# Mutating a minibinder against MRC1

The target is MRC1 from Bugula neritina: MISVKTSQGLDWTFTECFDSCGSGDWTRHGNTCYKIVREPISSWKVAQGLCLDLGGYLATPSELAEVYWLKGFRSHHKSLRGGWLWMGGYKKNGQWLWKERFTDSAIDHDDWAKGQPYIDPAHNCLLMFGDGSEGWKLDPVEQWFRWGAGNCDATLGFICQKEIEIK

The starting binder is: QNILFFFFFFFFVISDKKLSDSQKKKILEKQFEEIEKEDIPEEDKKFFRAMFEELLKNPSEFFNNFSSIFIEPFFLFYFSLR

The two are predicted to dock like this:
Amino acid sequence: MISVKTSQGLDWTFTECFDSCGSGDWTRHGNTCYKIVREPISSWKVAQGLCLDLGGYLATPSELAEVYWLKGFRSHHKSLRGGWLWMGGYKKNGQWLWKERFTDSAIDHDDWAKGQPYIDPAHNCLLMFGDGSEGWKLDPVEQWFRWGAGNCDATLGFICQKEIEIK
Amino acid sequence: QNILFFFFFFFFVISDKKLSDSQKKKILEKQFEEIEKEDIPEEDKKFFRAMFEELLKNPSEFFNNFSSIFIEPFFLFYFSLR
């Protein structure tokens, strides 16, 4: 039991009692918490493991509203816009799936950038493109923060998600 | 989250040709519900309430007029700063 102190000598800690993302640099949207991790840049599998260590998993924005929320989230700060980021999509037996916490689910709404997913045997992991600060001019409508297929061994930053507990 | 987040969010939804007007409305309605819970100035909330009221009144007109009046000028201004 945690001792707490009031204005008469006891401290209170209430964060564990509220619906929240907990400690750390998580950002809440509805019942989901998101965290962009830029270091260490990691392969898709290592990134998944790092998200698990943080209490989540690679982001699986299966709901349409979450896809667009993430675009707004990445856009509103310079530190969030650049770079390609792993998310929790991967190709298995020719089919793109979200690797969710307890099961896989079919990707039933896509946000592939023009010309994506790139089709070849080595590009089996789903990434989100940045805003094009990597040296090419990008159309914000057609390309910013849309999805691409990447080589799973490539090392990138990544997006984790986790769910809040609702009491 | 700040007002820039919401303007970018609205830009991406409203400008996306892959979305139907019904899909756009559903996404925007969900976001307007969340804005009331945000720790942002009441003046900004009043702005978003007015936008939400216009969306509900005539969704097609909202998407035609709002994009040209509010999103395009913000978009041009923002890109000129980059």
């Amino acid at each position: 039991m945690i001792s707490v102190k009031t204005s008469q000598g006891l401290d209170w800690t209430f964060t564990e009692c509220f619906d929240s993302c907990g400690s750390g640099d998580w950002t809440r949207h509805g019942n989901t918490c998101y965290k962009i991790v830029r270091e260490p840049i990691s392969s898709w599998k290592v990134a998944q493991g790092l998200c698990l260590d943080l209490g989540g998993y690679l982001a699986t924005p299966s709901e349409l509203a979450e896809v667009y929320w993430l675009k707004g989230f990445r856009s509103h700060h310079k530190s969030l816009r650049g770079g390609w980021l792993w998310m929790g999509g991967y190709k298995k037996n020719g089919q793109w799936l979200w690797k969710e916490r307890f099961t896989d689910s079919a990707i039933d709404h896509d946000d592939w950038a023009k010309g994506q997913p790139y089709i070849d045997p080595a590009h089996n992991c789903l990434l989100m493109f940045g805003d094009g600060s990597e040296g090419w001019k990008l159309d914000p409508v057609e390309q910013w923060f849309r999805w691409g297929a990447g080589n799973c061994d490539a090392t990138l930053g990544f997006i984790c998600q986790k769910e809040i507990e609702i009491k | 989250q700040n007002i820039l987040f919401f303007f970018f969010f609205f830009f991406f939804v409203i400008s996306d040709k892959k979305l139907s007007d019904s899909q756009k409305k559903k996404i925007l309605e969900k976001q307007f519900e969340e804005i009331e819970k945000e720790d942002i100035p009441e003046e900004d909330k009043k702005f978003f309430r007015a936008m939400f009221e216009e969306l509900l009144k005539n969704p097609s007109e909202f998407f035609n007029n709002f994009s040209s009046i509010f999103i395009e000028p913000f978009f041009l201004f923002y890109f000129s700063l980059r």

All structures and outcomes here are computed predictions, unverified by measurement.

1. How does the N2G, R82Y variant bind compared with the starting design, our first baseline? Prediction: About equally well. Binder N2 only grazes target H76, binder R82 sits near the like-charged target R81, and neither replacement makes a lasting contact. Removing that possible repulsion brings no evident gain in this pair, so the baseline stays.

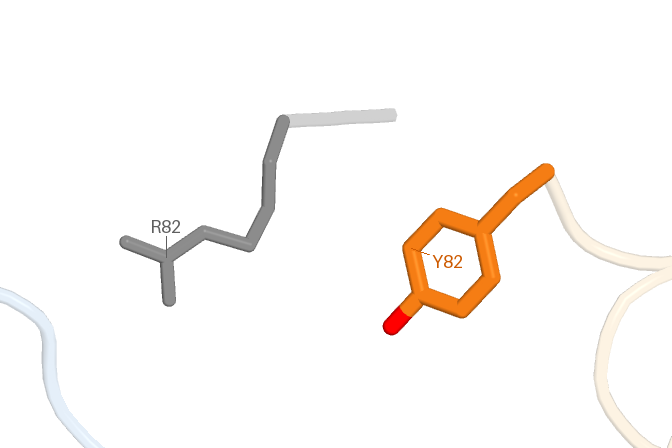
R82Y, with the old binder overlaid on the new pose: the old side chain is gray, the new one orange, and no target residue (blue in other close-ups) is near enough to draw. Only one of the repeated predictions is pictured each time, with dashes for its possible hydrogen bonds; the text counts only contacts that most of the models share.

2. How does F12Y with R82N look for binding? Prediction: Unremarkable, and neither mutation is kept. In the binder's first helix, F12 lies against target Y68, K71, W144 and F145. Tyrosine keeps the ring and most of this packing, losing W144 but hydrogen-bonding to target S75, perhaps an even trade. Binder N82 merely brushes target K78.

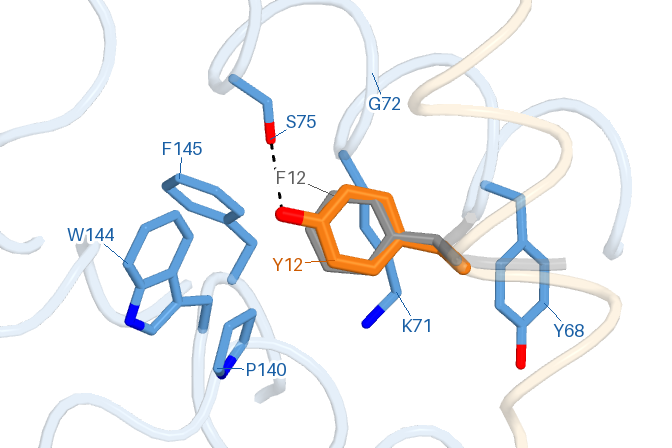
F12Y among target Y68, K71, S75, W144 and F145.

3. Does D16V with Q31I raise binding? Prediction: It doesn't; it lowers it. The binder's loop residue D16 hydrogen-bonds to target Y68 and forms a salt bridge with R146, neither of which valine can do. Binder Q31 only skims target H29 and W69. Losing the aspartate is a plausible cause, but the variant cannot be placed reliably and the two effects are not separated.

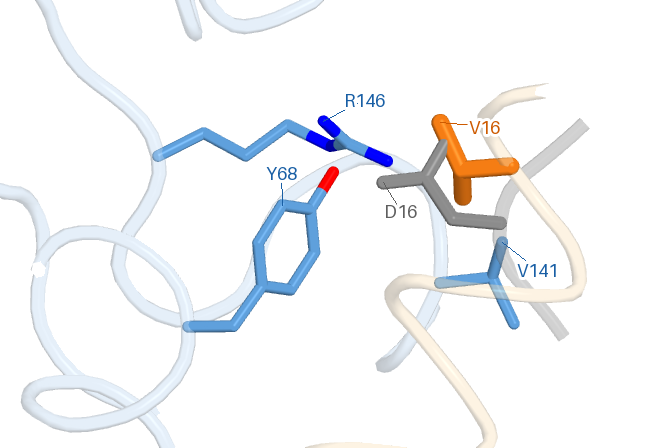
D16V overlaid on the earlier pose, beside target Y68, V141 and R146.

4. Would you say the I27W, F79Y variant binds more tightly or more loosely than the baseline? Prediction: More loosely. Binder I27, in helix 2, fits against target L64, A65 and Y68, while binder F79, in helix 4, rests on target W144. Tryptophan may be too bulky for the first site, though without a dependable pose this is conjecture.

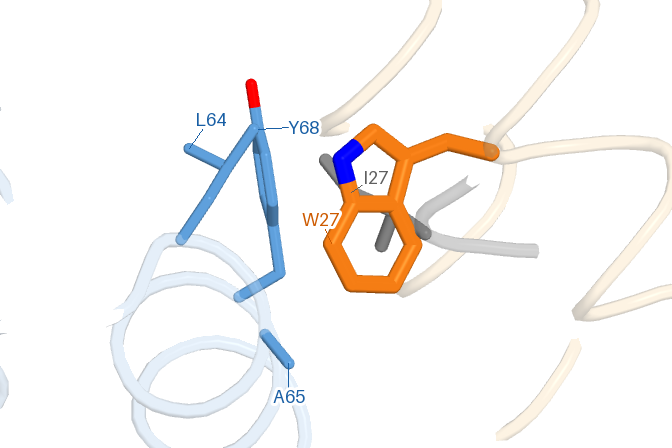
I27W beside target L64, A65 and Y68.

5. How does the D16M, R82K variant compare with the baseline? Prediction: It binds more weakly, and its placement is uncertain. Lysine preserves the positive charge at the binder's end, whereas methionine cannot reproduce the aspartate's polar bonds to target Y68 and R146. A hydrophobic side chain may again be a poor substitute there.

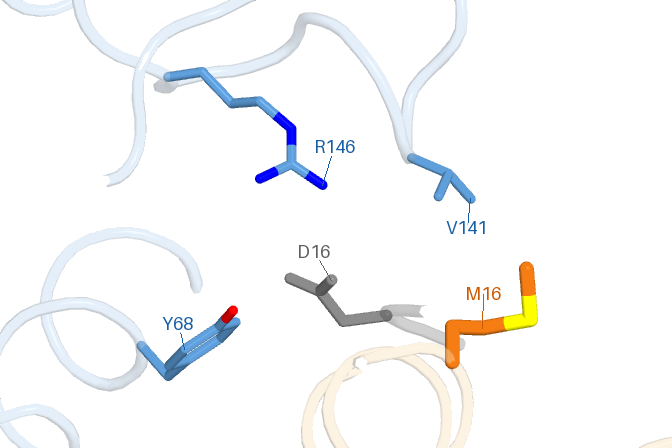
D16M superposed on the earlier pose, with target Y68, V141 and R146.

6. How does Y78Q with R82E look for binding? Prediction: Essentially unchanged, so the baseline stands. Binder E82 turns a like-charge encounter with target R81 into a salt bridge, but binder Q78 loses the tyrosine's hydrogen bond to that same arginine. The effects may cancel, or this region may matter little.

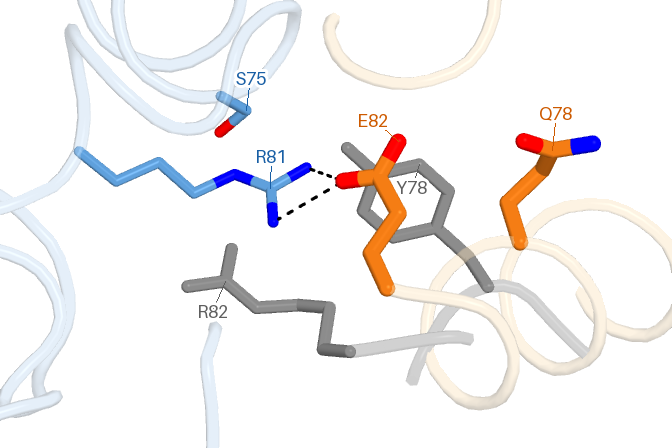
R82E and Y78Q near target S75 and R81, with the old binder overlaid on the new pose.

7. Does F12L with F75Q improve binding? Prediction: No, binding falls. Leucine removes the binder ring that meets target Y68, K71, W144 and F145, and glutamine replaces the one resting on target P140. Either loss of broad nonpolar surface could hurt, but no trustworthy pose emerges to distinguish them.

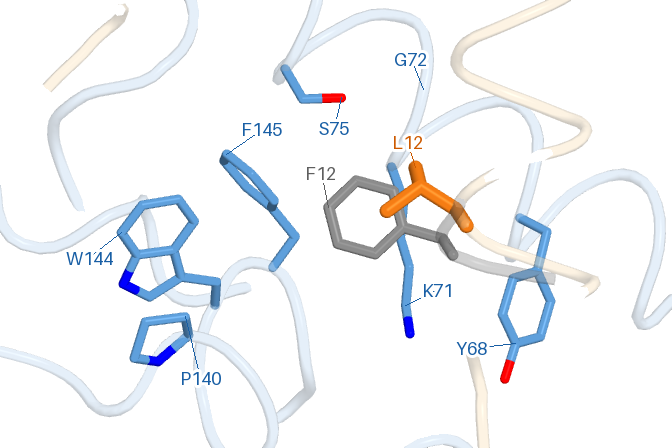
F12L among target Y68, K71, P140, W144 and F145.

8. Would the F11L, L19D variant hold the target more tightly or more loosely? Prediction: More loosely, with no settled arrangement. In the baseline, binder F11 touches target P140 and V141, and the binder's loop residue L19 touches target L64 and Y68. Placing a charge against that hydrophobic patch could be costly, as could shrinking F11.

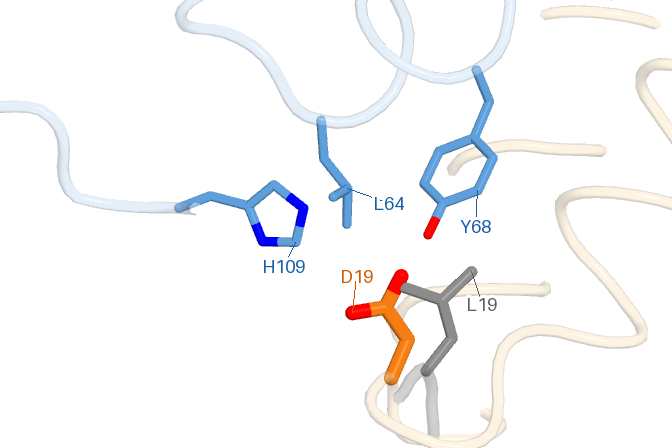
L19D overlaid on the earlier pose, near target L64, Y68 and H109.

9. How does the F8T, K18D variant bind relative to the baseline? Prediction: More weakly. Binder F8 leans on target S75, and binder K18 hydrogen-bonds to the backbone of target W112. Aspartate might suit nearby target R146, but it cannot donate that bond, and threonine offers less surface than phenylalanine. The new contacts are too uncertain to interpret.

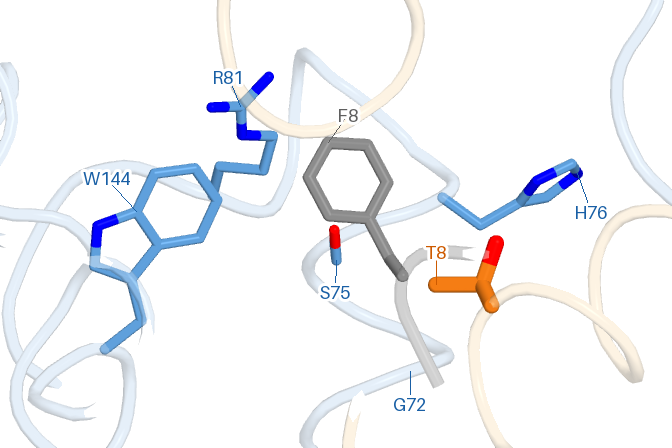
F8T with target G72, S75, H76, R81 and W144.

10. How does S15L with K18V look for binding? Prediction: Poor; binding deteriorates. Binder S15 hardly reaches target V141, so it has little contact to lose. Valine at binder position 18 removes a positive charge near target R146, but also the group able to bond to the target's W112 backbone. That loss may matter, although the pose is unresolved.

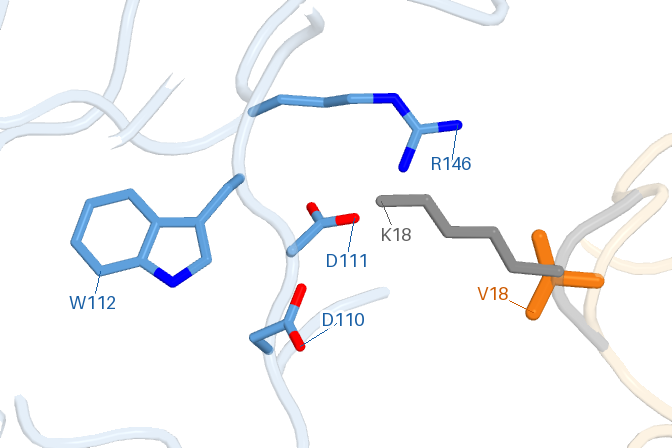
K18V superposed on the earlier pose, near target D110, D111, W112 and R146.

11. Does F5I with R82N raise binding? Prediction: It does, by a large margin, and this becomes the baseline. In helix 1, binder I5 meets the same target residues as the phenylalanine: W69, G72, F73 and H76. Binder N82 sheds the charge near target R81 and has no stable partner. Elsewhere, binder F8 gains packing against target G72 and binder Q31 a hydrogen bond to target H29, while binder L19 loses target L64. The smaller isoleucine may let the helix seat better. Earlier variants altering R82 bring no gain, which fits that idea, but none isolates F5I.

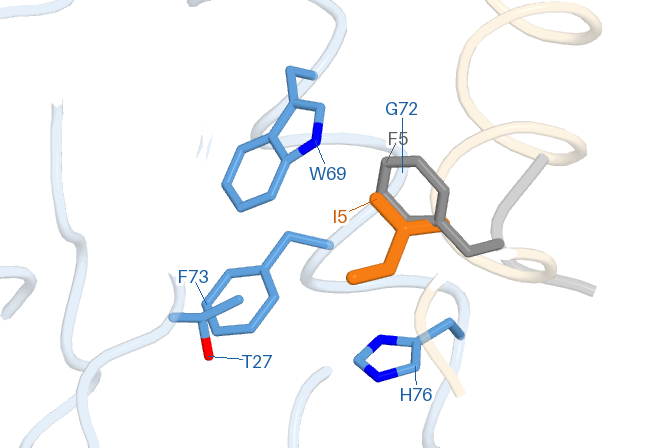
F5I among target W69, G72, F73 and H76.

12. Would you expect I3F with Q31E to bind more tightly or more loosely? Prediction: More tightly, and both mutations carry forward. Binder position 3 has no consistent target contact before or after. Binder E31 keeps the glutamine's packing and hydrogen bond with target H29, while binder Y78 loses its bond to target R81. A carboxylate may partner the histidine better, but the contacts alone do not explain the gain.

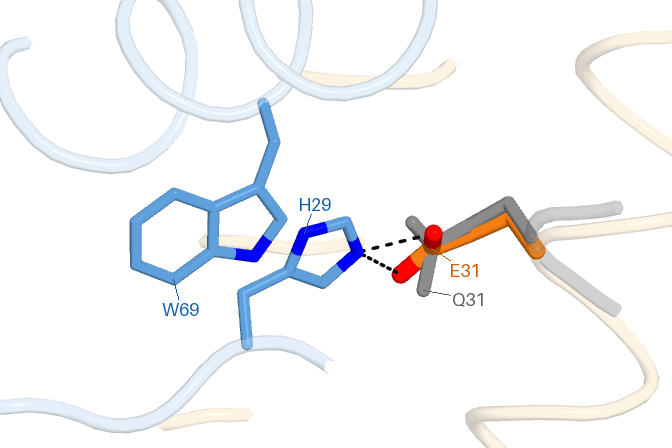
Q31E beside target H29 and W69.

13. How does the Q1S, I27V variant compare with the baseline? Prediction: It binds more tightly and becomes the new baseline. Binder position 1 just brushes target H76 either way. Binder V27 retains target L64 but gives up A65. A compact side chain may sit more comfortably here, consistent with the I27W variant, though neither mutation can claim the gain alone.

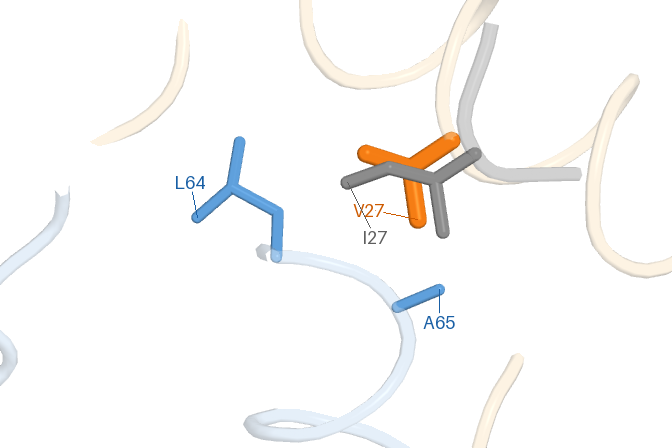
I27V beside target L64 and A65.

14. How does K17P with K18N look for binding? Prediction: Much the same, so neither is adopted. Binder K17 scarcely touches target E142, whereas proline settles against target V141. Binder N18 loses the bond to the target's W112 backbone and only grazes target R146. New packing and reduced repulsion may offset the lost bond.

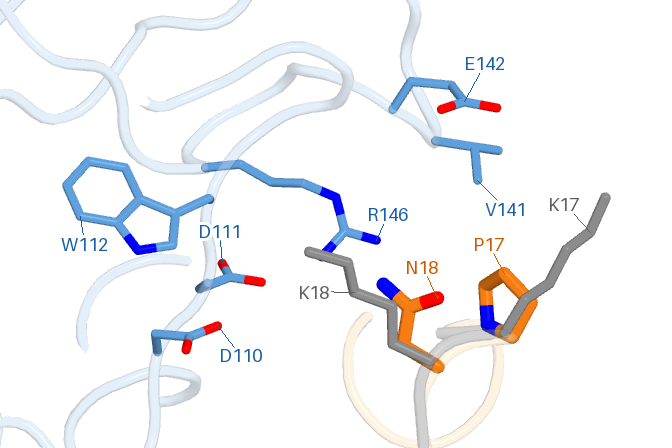
K18N and K17P near target W112, V141, E142 and R146.

15. Does L4I with K18R strengthen binding? Prediction: No, it weakens it. Binder I4 makes fuller contact with target H76 than leucine does, and binder R18 gains a salt bridge to target D111. However, the arginine gives up the bond to target W112 and lies near positive target K71 and R146, while binder D16 loses its salt bridge to R146. These costs appear to outweigh the gains.

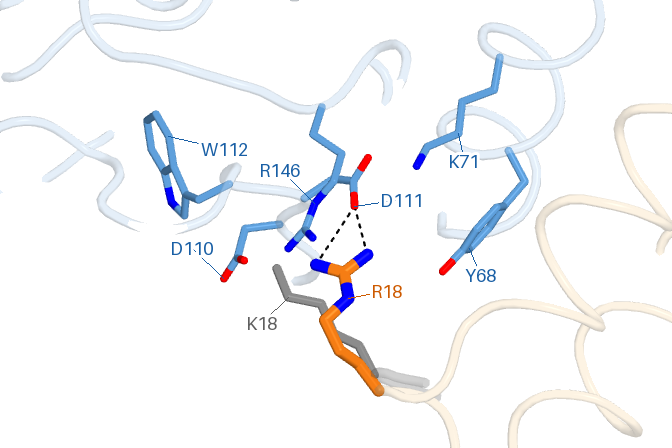
K18R among target K71, D111, W112 and R146.

16. Would the I5V, E31Q variant bind more tightly or more loosely? Prediction: More loosely. Binder V5 keeps target W69, F73 and H76 but no longer reaches G72. Binder Q31 still hydrogen-bonds to target H29, now without a charge. An underfilled site, a less favorable polar pairing, or both could be responsible.

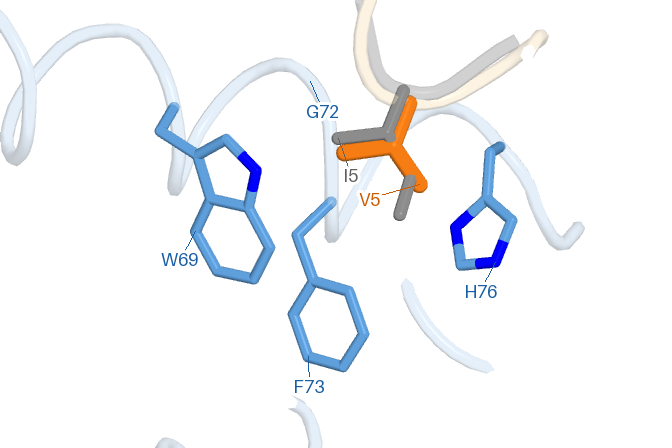
I5V among target W69, G72, F73 and H76.

17. How does the S1R, D16N variant bind compared with the baseline? Prediction: Far more weakly, with no credible pose. Asparagine resembles binder D16 in shape and could still hydrogen-bond to target Y68, but it cannot form the salt bridge with target R146. This suggests the charge matters, although arginine replacing binder S1, which skims target H76, may also contribute.

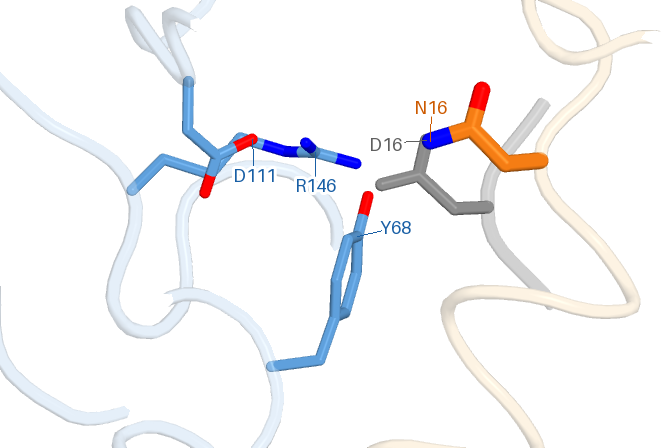
D16N overlaid on the earlier pose, beside target Y68, D111 and R146.

The best design overall is variant 13, predicted to bind far better than the start. It carries Q1S, I3F, F5I, I27V, Q31E and R82N: SNFLIFFFFFFFVISDKKLSDSQKKKVLEKEFEEIEKEDIPEEDKKFFRAMFEELLKNPSEFFNNFSSIFIEPFFLFYFSLN

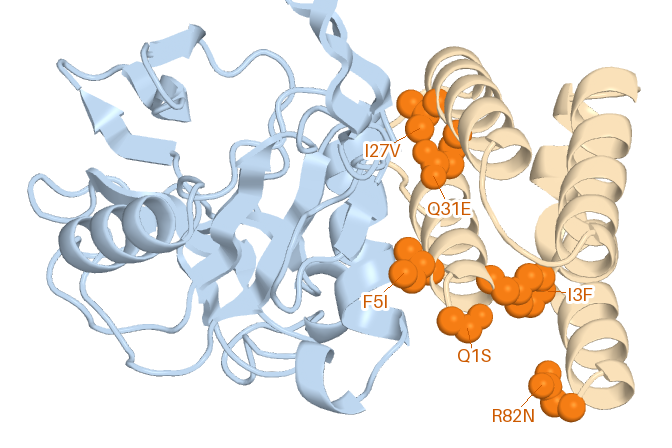
The final complex, with the target pale blue, the binder pale orange and side chains that differ from the start as orange spheres.

The predictions favor a hydrophobic binder face, built from I5, F8, F9, F12 and V13, against the target's helical surface from A65 to H76. Binder L19 and V27 extend it over target Y68 and L64. Since mutations come in pairs, individual preferences are inferences: isoleucine over phenylalanine or valine at binder position 5, aromatic rings at 8 and 12, and a small nonpolar side chain at 27.

Around that face, the predictions favor binder D16 for target Y68 and R146, and binder E31 for target H29. Binder K18 suits the target's W112 backbone, though asparagine is tolerated alongside P17. They argue most consistently against replacing binder D16, and also disfavor variants with arginine at 18, aspartate at 19 or tryptophan at 27.